Mutating a helical minibinder against a Vibrio AlpA family protein

The starting design is a 94-residue minibinder with three helices, and the model cannot place it on the target with any confidence. The target is an AlpA family phage regulatory protein from Vibrio, possibly just one domain of it.

Target sequence: MTDKNSKNTSLKHLPRTNPLLIRRKEIIELFGRSGSFVDSFIKKQEDFPKQVSYGCYSRKEVEEWLKNKGFL

Starting design: SSEEEELKRELLEMFAEIVDEMLEDHREFLEKHGVSPKDPELKEIFYEAYRRAVRYVFENYPDGIEAKMEELRKAGEKLEEELEEYAREKAAQQ

Here is the predicted structure of the unmutated complex.
């Protein structure tokens, strides 16, 4: 079954949602691997979207890349 | 647009986390040049540089969210280059 879907219990200053950005931490969670593994993997991908700001990427570009590669 | 204002607001709210992450990821290079990624002077310089770059992009590129993202990308690359130059200049002064 799907993961726990209870509503957010923490609404602190963490970015809640930005439809335009995806953070490196979020990308790492999608792969389910260590941060250093994901960073090394992405570095080897010449066509991975470039970051918009440190640790931040275009959500649209990353999602399109993931779909094109079969991860989504 | 409201999406552009939200993007700007998030970047300016998270500037310290973003910059701190950049500095820590360059720890080995910085320490090789005698600079701590936790140095308060270094942090303040790059906190201000980051905020200025974000504001500049949003003030000077009014058309389209994708265009602003491209300019932010360029600004981020330039900021990393400036970090490396800062460290080299510090090392040359020891």

All structures here are computed, and every effect comes from comparing modelled interfaces rather than from measurement. Mutations are always in the binder, and each mutant is compared with the parent, the best design up to that point.

What does E10Y+L72Q do?

Prediction: The mutant binds more weakly in the model. It puts an aromatic ring on helix 1 and a polar amide in place of a helix 3 leucine. Neither design has a reliable pose, so contacts cannot explain the drop.

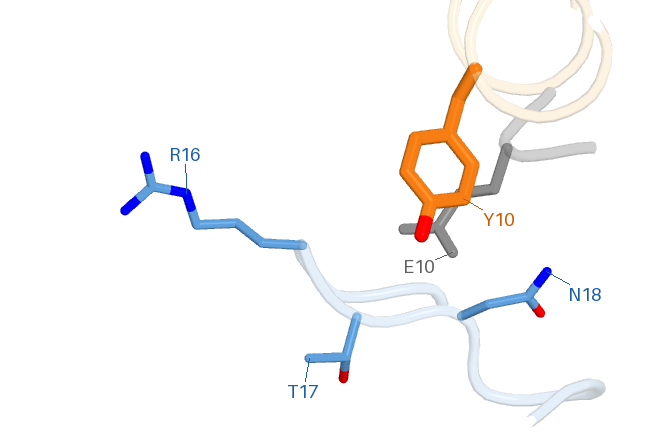
E10Y near target R16, T17 and N18, with the designs overlaid; in close-ups, old side chains are gray, new ones orange and target residues blue. Throughout, dashed lines are the polar contacts of just the one model drawn; the text follows the consensus of the predictions, so the two can differ.

What about F29Y+K43R+V57I+M69K?

Prediction: The calculation rates it about the same, and the parent stays. Three mutations are conservative, while M69K adds a charge to helix 3. The binder's placement remains uncertain.

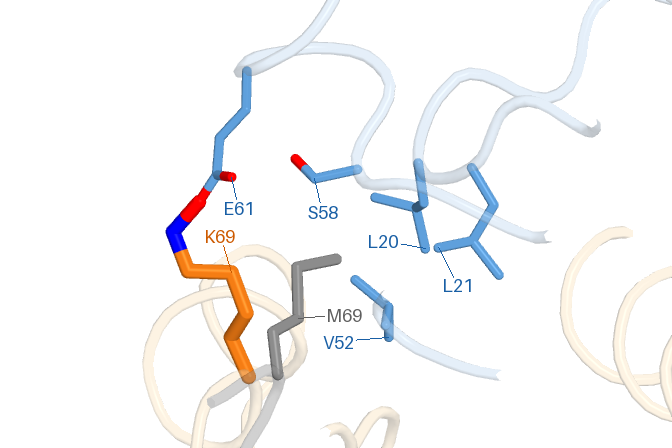
M69K with target L20, L21, V52, S58 and E61.

How does L11E+E21N+M69F+R73I fare?

Prediction: A weaker binder is expected. Helix 1 gains an acid at one position and loses one at another, and helix 3 becomes more hydrophobic. Without a trustworthy pose, the cause is unclear.

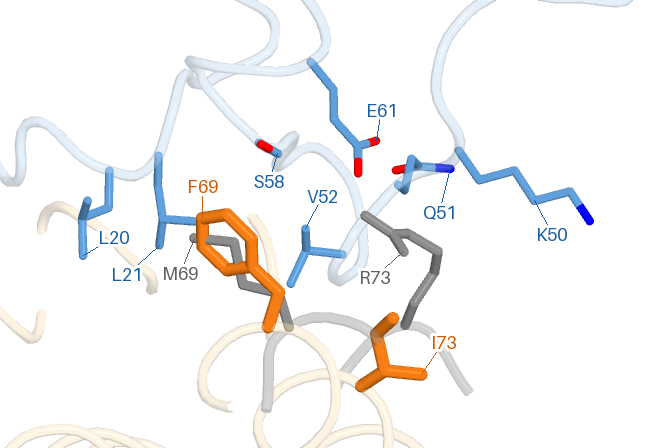
M69F and R73I with target L20, L21, K50, V52 and E61.

What happens with M69L alone?

Prediction: Binding is essentially unchanged in the model, so it is not kept. Exchanging one hydrophobic side chain for another of similar size leaves the pose unresolved.

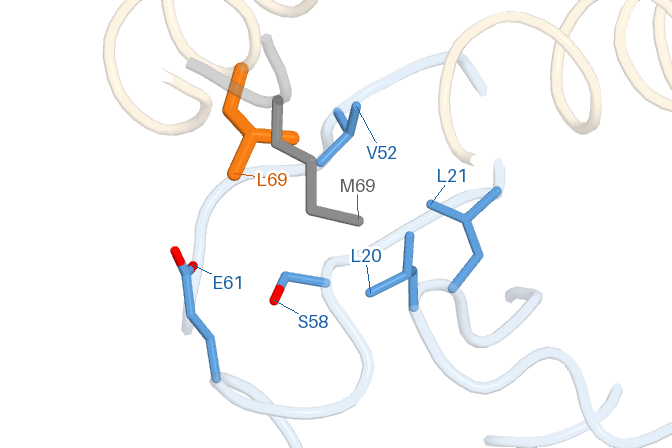
M69L with target L20, L21, V52, S58 and E61.

And with H26L?

Prediction: The calculation disfavors it. A polar ring on helix 1 becomes aliphatic, but there are no dependable contacts on either side to interpret.

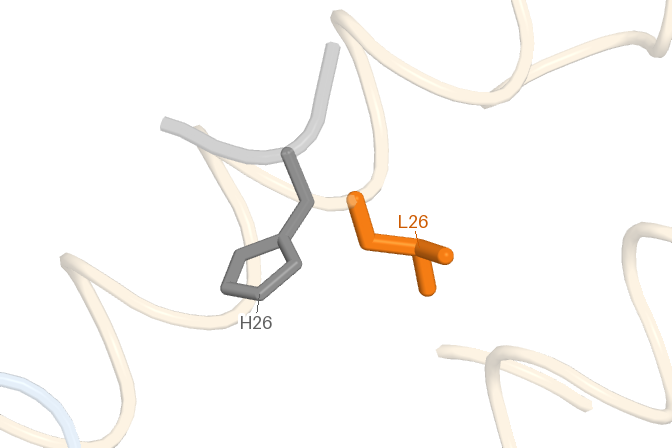
H26L in an overlay of the designs, with no target residue close enough to draw.

What does G76N do?

Prediction: This mutant is predicted to bind far more tightly and becomes the parent. A confident pose appears, with the new helix 3 asparagine resting against target S53 and hydrogen bonding to the backbone of target Y54. Glycine has no side chain to offer, whereas a short amide can reach the exposed backbone of a loop, and this probably anchors the binder.

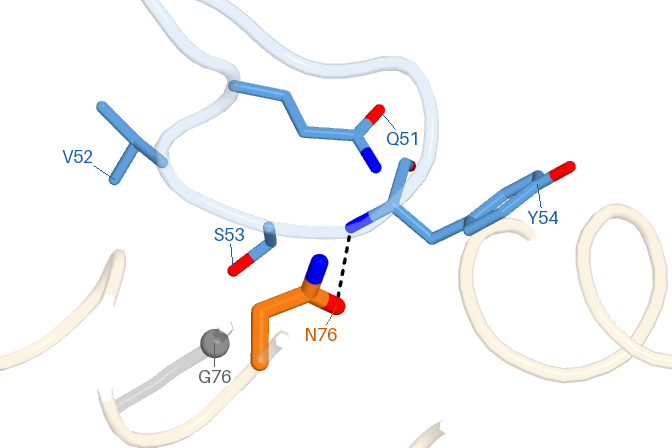
G76N with target Q51, V52, S53 and Y54.

How does E6Q+H33R+E44Q+D63S compare?

Prediction: It is expected to be a stronger binder, and all four mutations carry forward. On helix 1, E6 only grazed target P19, whereas Q6 hydrogen bonds to the backbone of target N18 and lies against target L20. Binder E10 shifts from target N18 to P19 and L20, gaining a hydrogen bond to the L20 backbone, while binder Y50 loses its bond to target S53.

Unlike glutamate, glutamine can donate a hydrogen bond, which may suit this loop. The other mutated positions make no lasting target contact, but E6Q is not tested alone and cannot take sole credit.

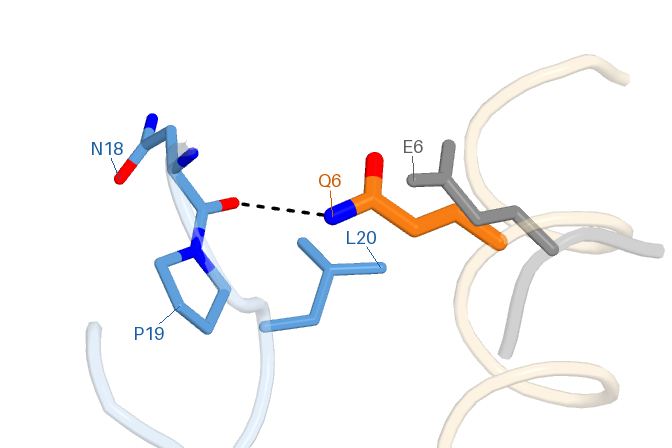
E6Q with target N18, P19 and L20.

What is the effect of E10K+E66D+M69I+E80I?

Prediction: Modelled binding is weaker. K10 touches target N18 and L21 but lacks E10's hydrogen bonds to the backbone of target L20 and L21, and binder Q6 loses its bond to target N18. On helix 3, I69 keeps target V52 but loses S58, I80 keeps target Y54 but cannot hydrogen bond to Q51, and D66 just brushes target K60. The missing hydrogen bonds are a plausible cause, since neither lysine nor isoleucine side chains can accept one.

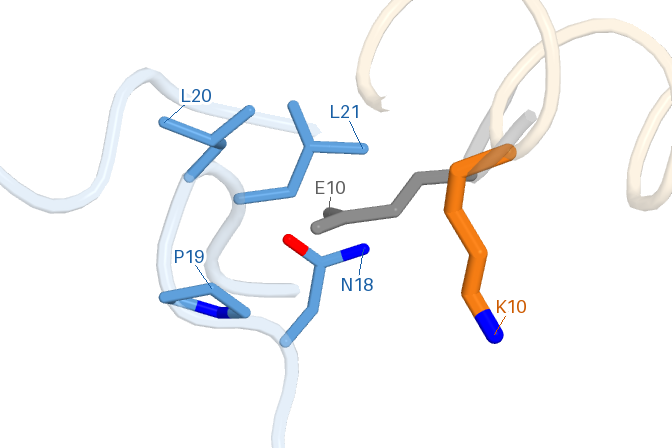
E10K with target N18, P19, L20 and L21.

What about E10R+Y50F+L72A+N76R?

Prediction: The calculation strongly disfavors it, and the pose is no longer reliable. In the parent, binder E10 and N76 bond to the backbone of separate target loops, L72 rests on target V52, and Y50 grazes target S53. Long, positive arginines probably replace those backbone partners poorly, though the trimmed leucine or missing hydroxyl could contribute.

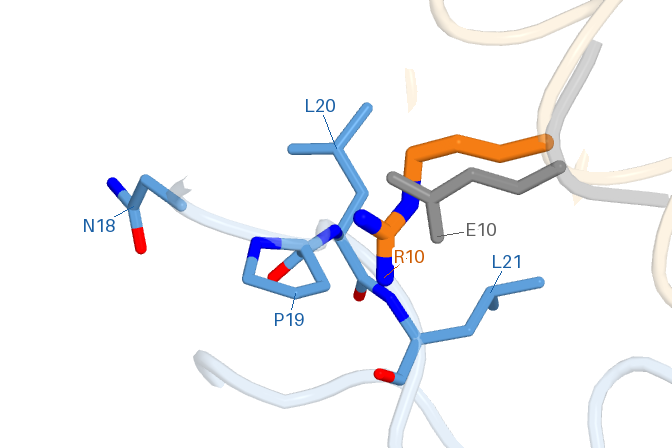
E10R overlaid on the parent's pose, with target N18, P19, L20 and L21.

How does L7Y+E10K fare?

Prediction: A much weaker binder is expected, with no settled placement. Binder L7 lay against target L21, beside the backbone bonds made by binder E10. The earlier E10K mutant still had a pose, so the bulky tyrosine may add to the damage, although the accompanying mutations differ.

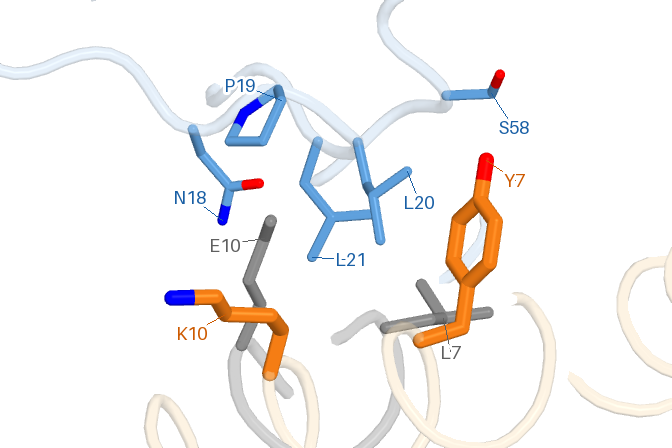
L7Y and E10K with target N18, P19, L20, L21 and S58.

What does M14Y+H26I+M69Q+R73E do?

Prediction: It is predicted to bind far more weakly and cannot be placed confidently. In the parent, M14 touches target R23, H26 touches target Y54, and M69 covers target V52 and S58. Binder R73 lies along target K50 and V52, bonds to the K50 backbone and forms a salt bridge with target E61. Reversing that charge could turn attraction into repulsion, but the other mutations may share the blame.

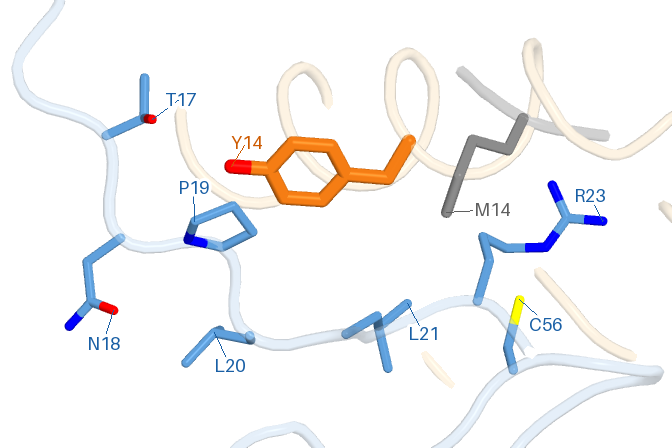
M14Y overlaid on the parent's pose, with target residues including L21, R23 and C56.

What happens with M14N+D25G?

Prediction: The calculation favors this mutant, which becomes the parent. Both helix 1 side chains shrink: N14 hardly reaches target R23, and G25 gives up D25's salt bridge with target R24 and its hydrogen bond and packing with target Y54. Binder E21 also loses target R24, and binder I18 leaves target S53 and Y54.

Meanwhile binder Y50, on helix 2, settles against target S53 and regains its hydrogen bond. Smaller side chains may let the binder seat better, but with so much contact lost, the contacts do not readily explain the gain.

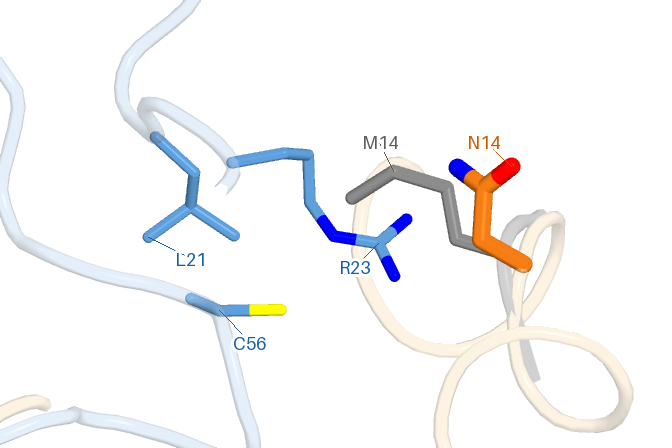
M14N with target L21, R23 and C56.

And with L7A?

Prediction: The mutant is expected to be a weaker binder. Alanine still touches target L21 and now L20 too, but its neighbors rearrange. Binder E3 moves onto target P19 and L20, Q6 leaves target N18 and L20 for the T17 backbone, and E10 loses target P19. Leucine's bulk may hold the start of helix 1 in register with this loop.

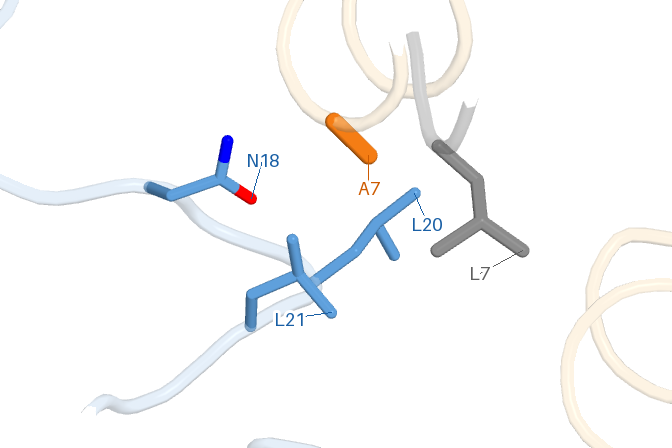
L7A with target N18, L20 and L21.

How does E17H+Y50R compare?

Prediction: Modelled binding is much weaker, and the pose becomes uncertain. Binder E17 formed a salt bridge with target R23, and binder Y50 both packed against and bonded to target S53. Histidine lacks the negative charge and arginine lacks the ring, so either loss could matter.

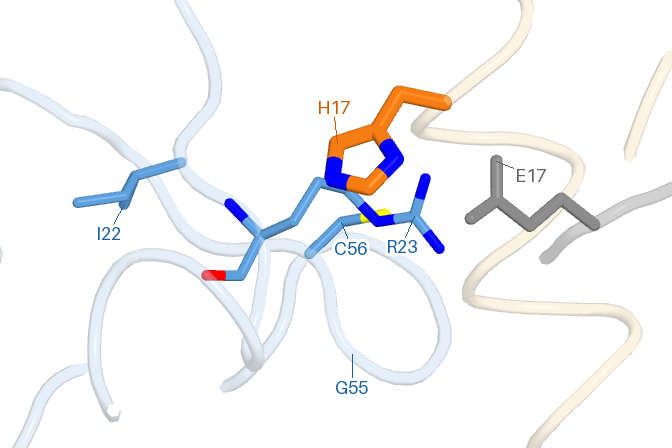
E17H overlaid on the parent's pose, with target I22, R23, G55 and C56.

What is the effect of E3I+E17M+E21Q+L72I?

Prediction: It is heavily disfavored by the calculation. Binder M17 still touches target R23 and Q21 still touches target Y54, but the salt bridges that both glutamates made to R23 are gone. I3 sits closer against target L20, and I72 keeps target V52. Binder Q6 and E10 also lose their bonds to the backbone of target N18 and L20, respectively. New contacts elsewhere apparently cannot offset these polar losses.

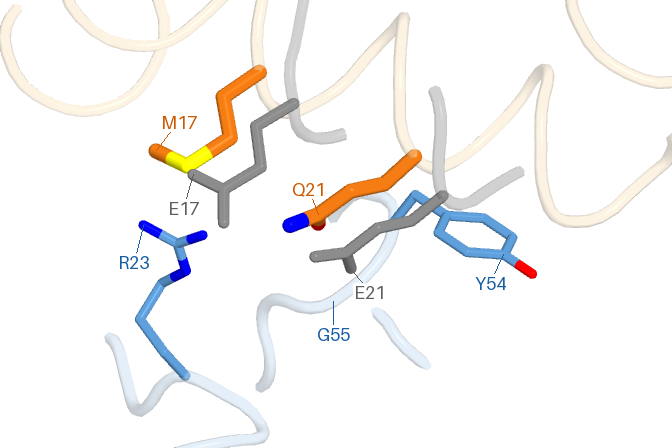
E17M and E21Q with target R23, Y54 and G55.

What does G25I do?

Prediction: A far weaker binder is expected. Glycine only skimmed target Y54, whereas isoleucine presses against it, as binder I18 now does too. On helix 3, N76 loses its bond to the Y54 backbone, and E80 switches its hydrogen bond from target Q51 to Y54. Aspartate was tolerated here earlier, so the trouble may be a branched, hydrophobic side chain nudging the target loop away from N76.

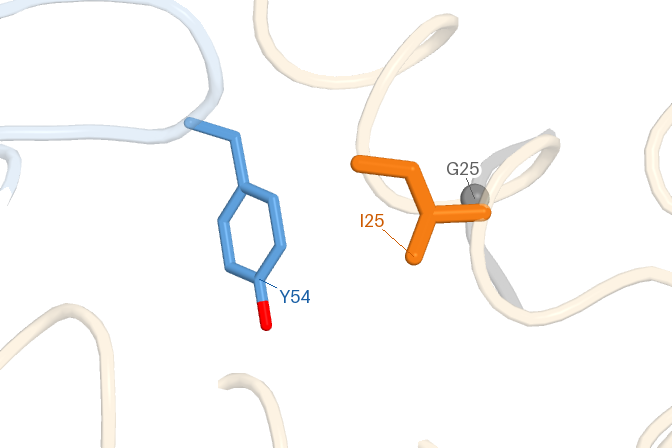
G25I with target Y54.

How does L11F+E80Y fare?

Prediction: This mutant is predicted to bind much more weakly. F11 extends leucine's contact with target L21 to S53 and C56, while Y80 stays on target Y54 but loses the hydrogen bond to target Q51. Binder Q6 and E10 again lose their bonds to the target N18 and L20 backbone. The larger rings may shift the binder out of register, though their effects cannot be separated.

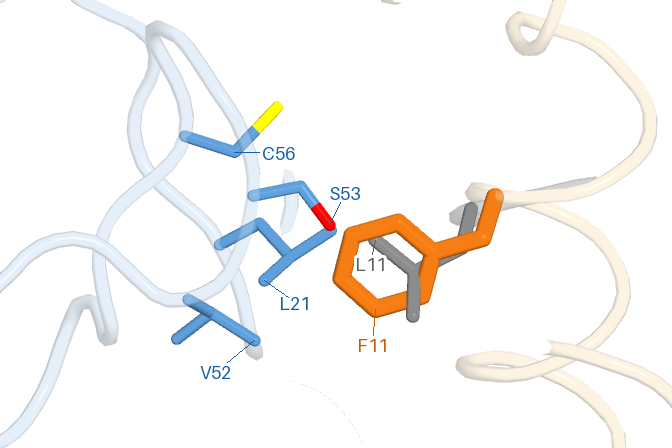
L11F with target L21, V52, S53 and C56.

The best design overall carries E6Q+M14N+D25G+H33R+E44Q+D63S+G76N. It has a confident modelled interface and is predicted to bind far more tightly than the start.

Final design: SSEEEQLKRELLENFAEIVDEMLEGHREFLEKRGVSPKDPELKQIFYEAYRRAVRYVFENYPSGIEAKMEELRKANEKLEEELEEYAREKAAQQ

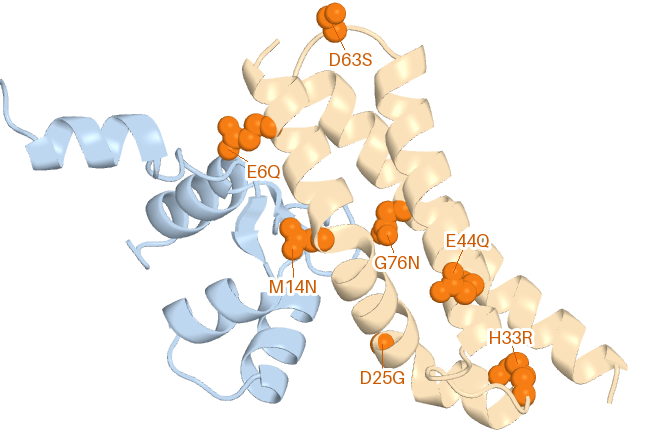
The final complex, with the target pale blue, the binder pale orange and side chains that differ from the start as orange spheres.

The predictions favor a binder that holds two target loops through their backbones. At the target loop from K50 to Y54, they favor asparagine at binder position 76, the only mutation to bring a gain on its own. Around it, hydrophobic M69 and L72 cover target V52, positive R73 pairs with target E61, E80 bonds to target Q51, Y50 meets target S53, and M22 rests on target Y54.

At the target's T17 to L21 stretch, the favored binder residues are a glutamine at 6 and a glutamate at 10 for hydrogen bonds, with leucines at 7 and 11 against target L21. Further along helix 1, acidic E17 and E21 pair with target R23, and I18 touches target C56.

The calculation disfavors shrinking binder L7 to alanine or putting isoleucine at 25. With less certainty, because these come in combinations, it also disfavors positive charge at binder position 10, negative charge at 73, loss of the acids at 17, 21 and 80, and aromatic rings at 7, 11 and 14. Extra packing that costs the backbone hydrogen bonds is predicted to be a poor trade.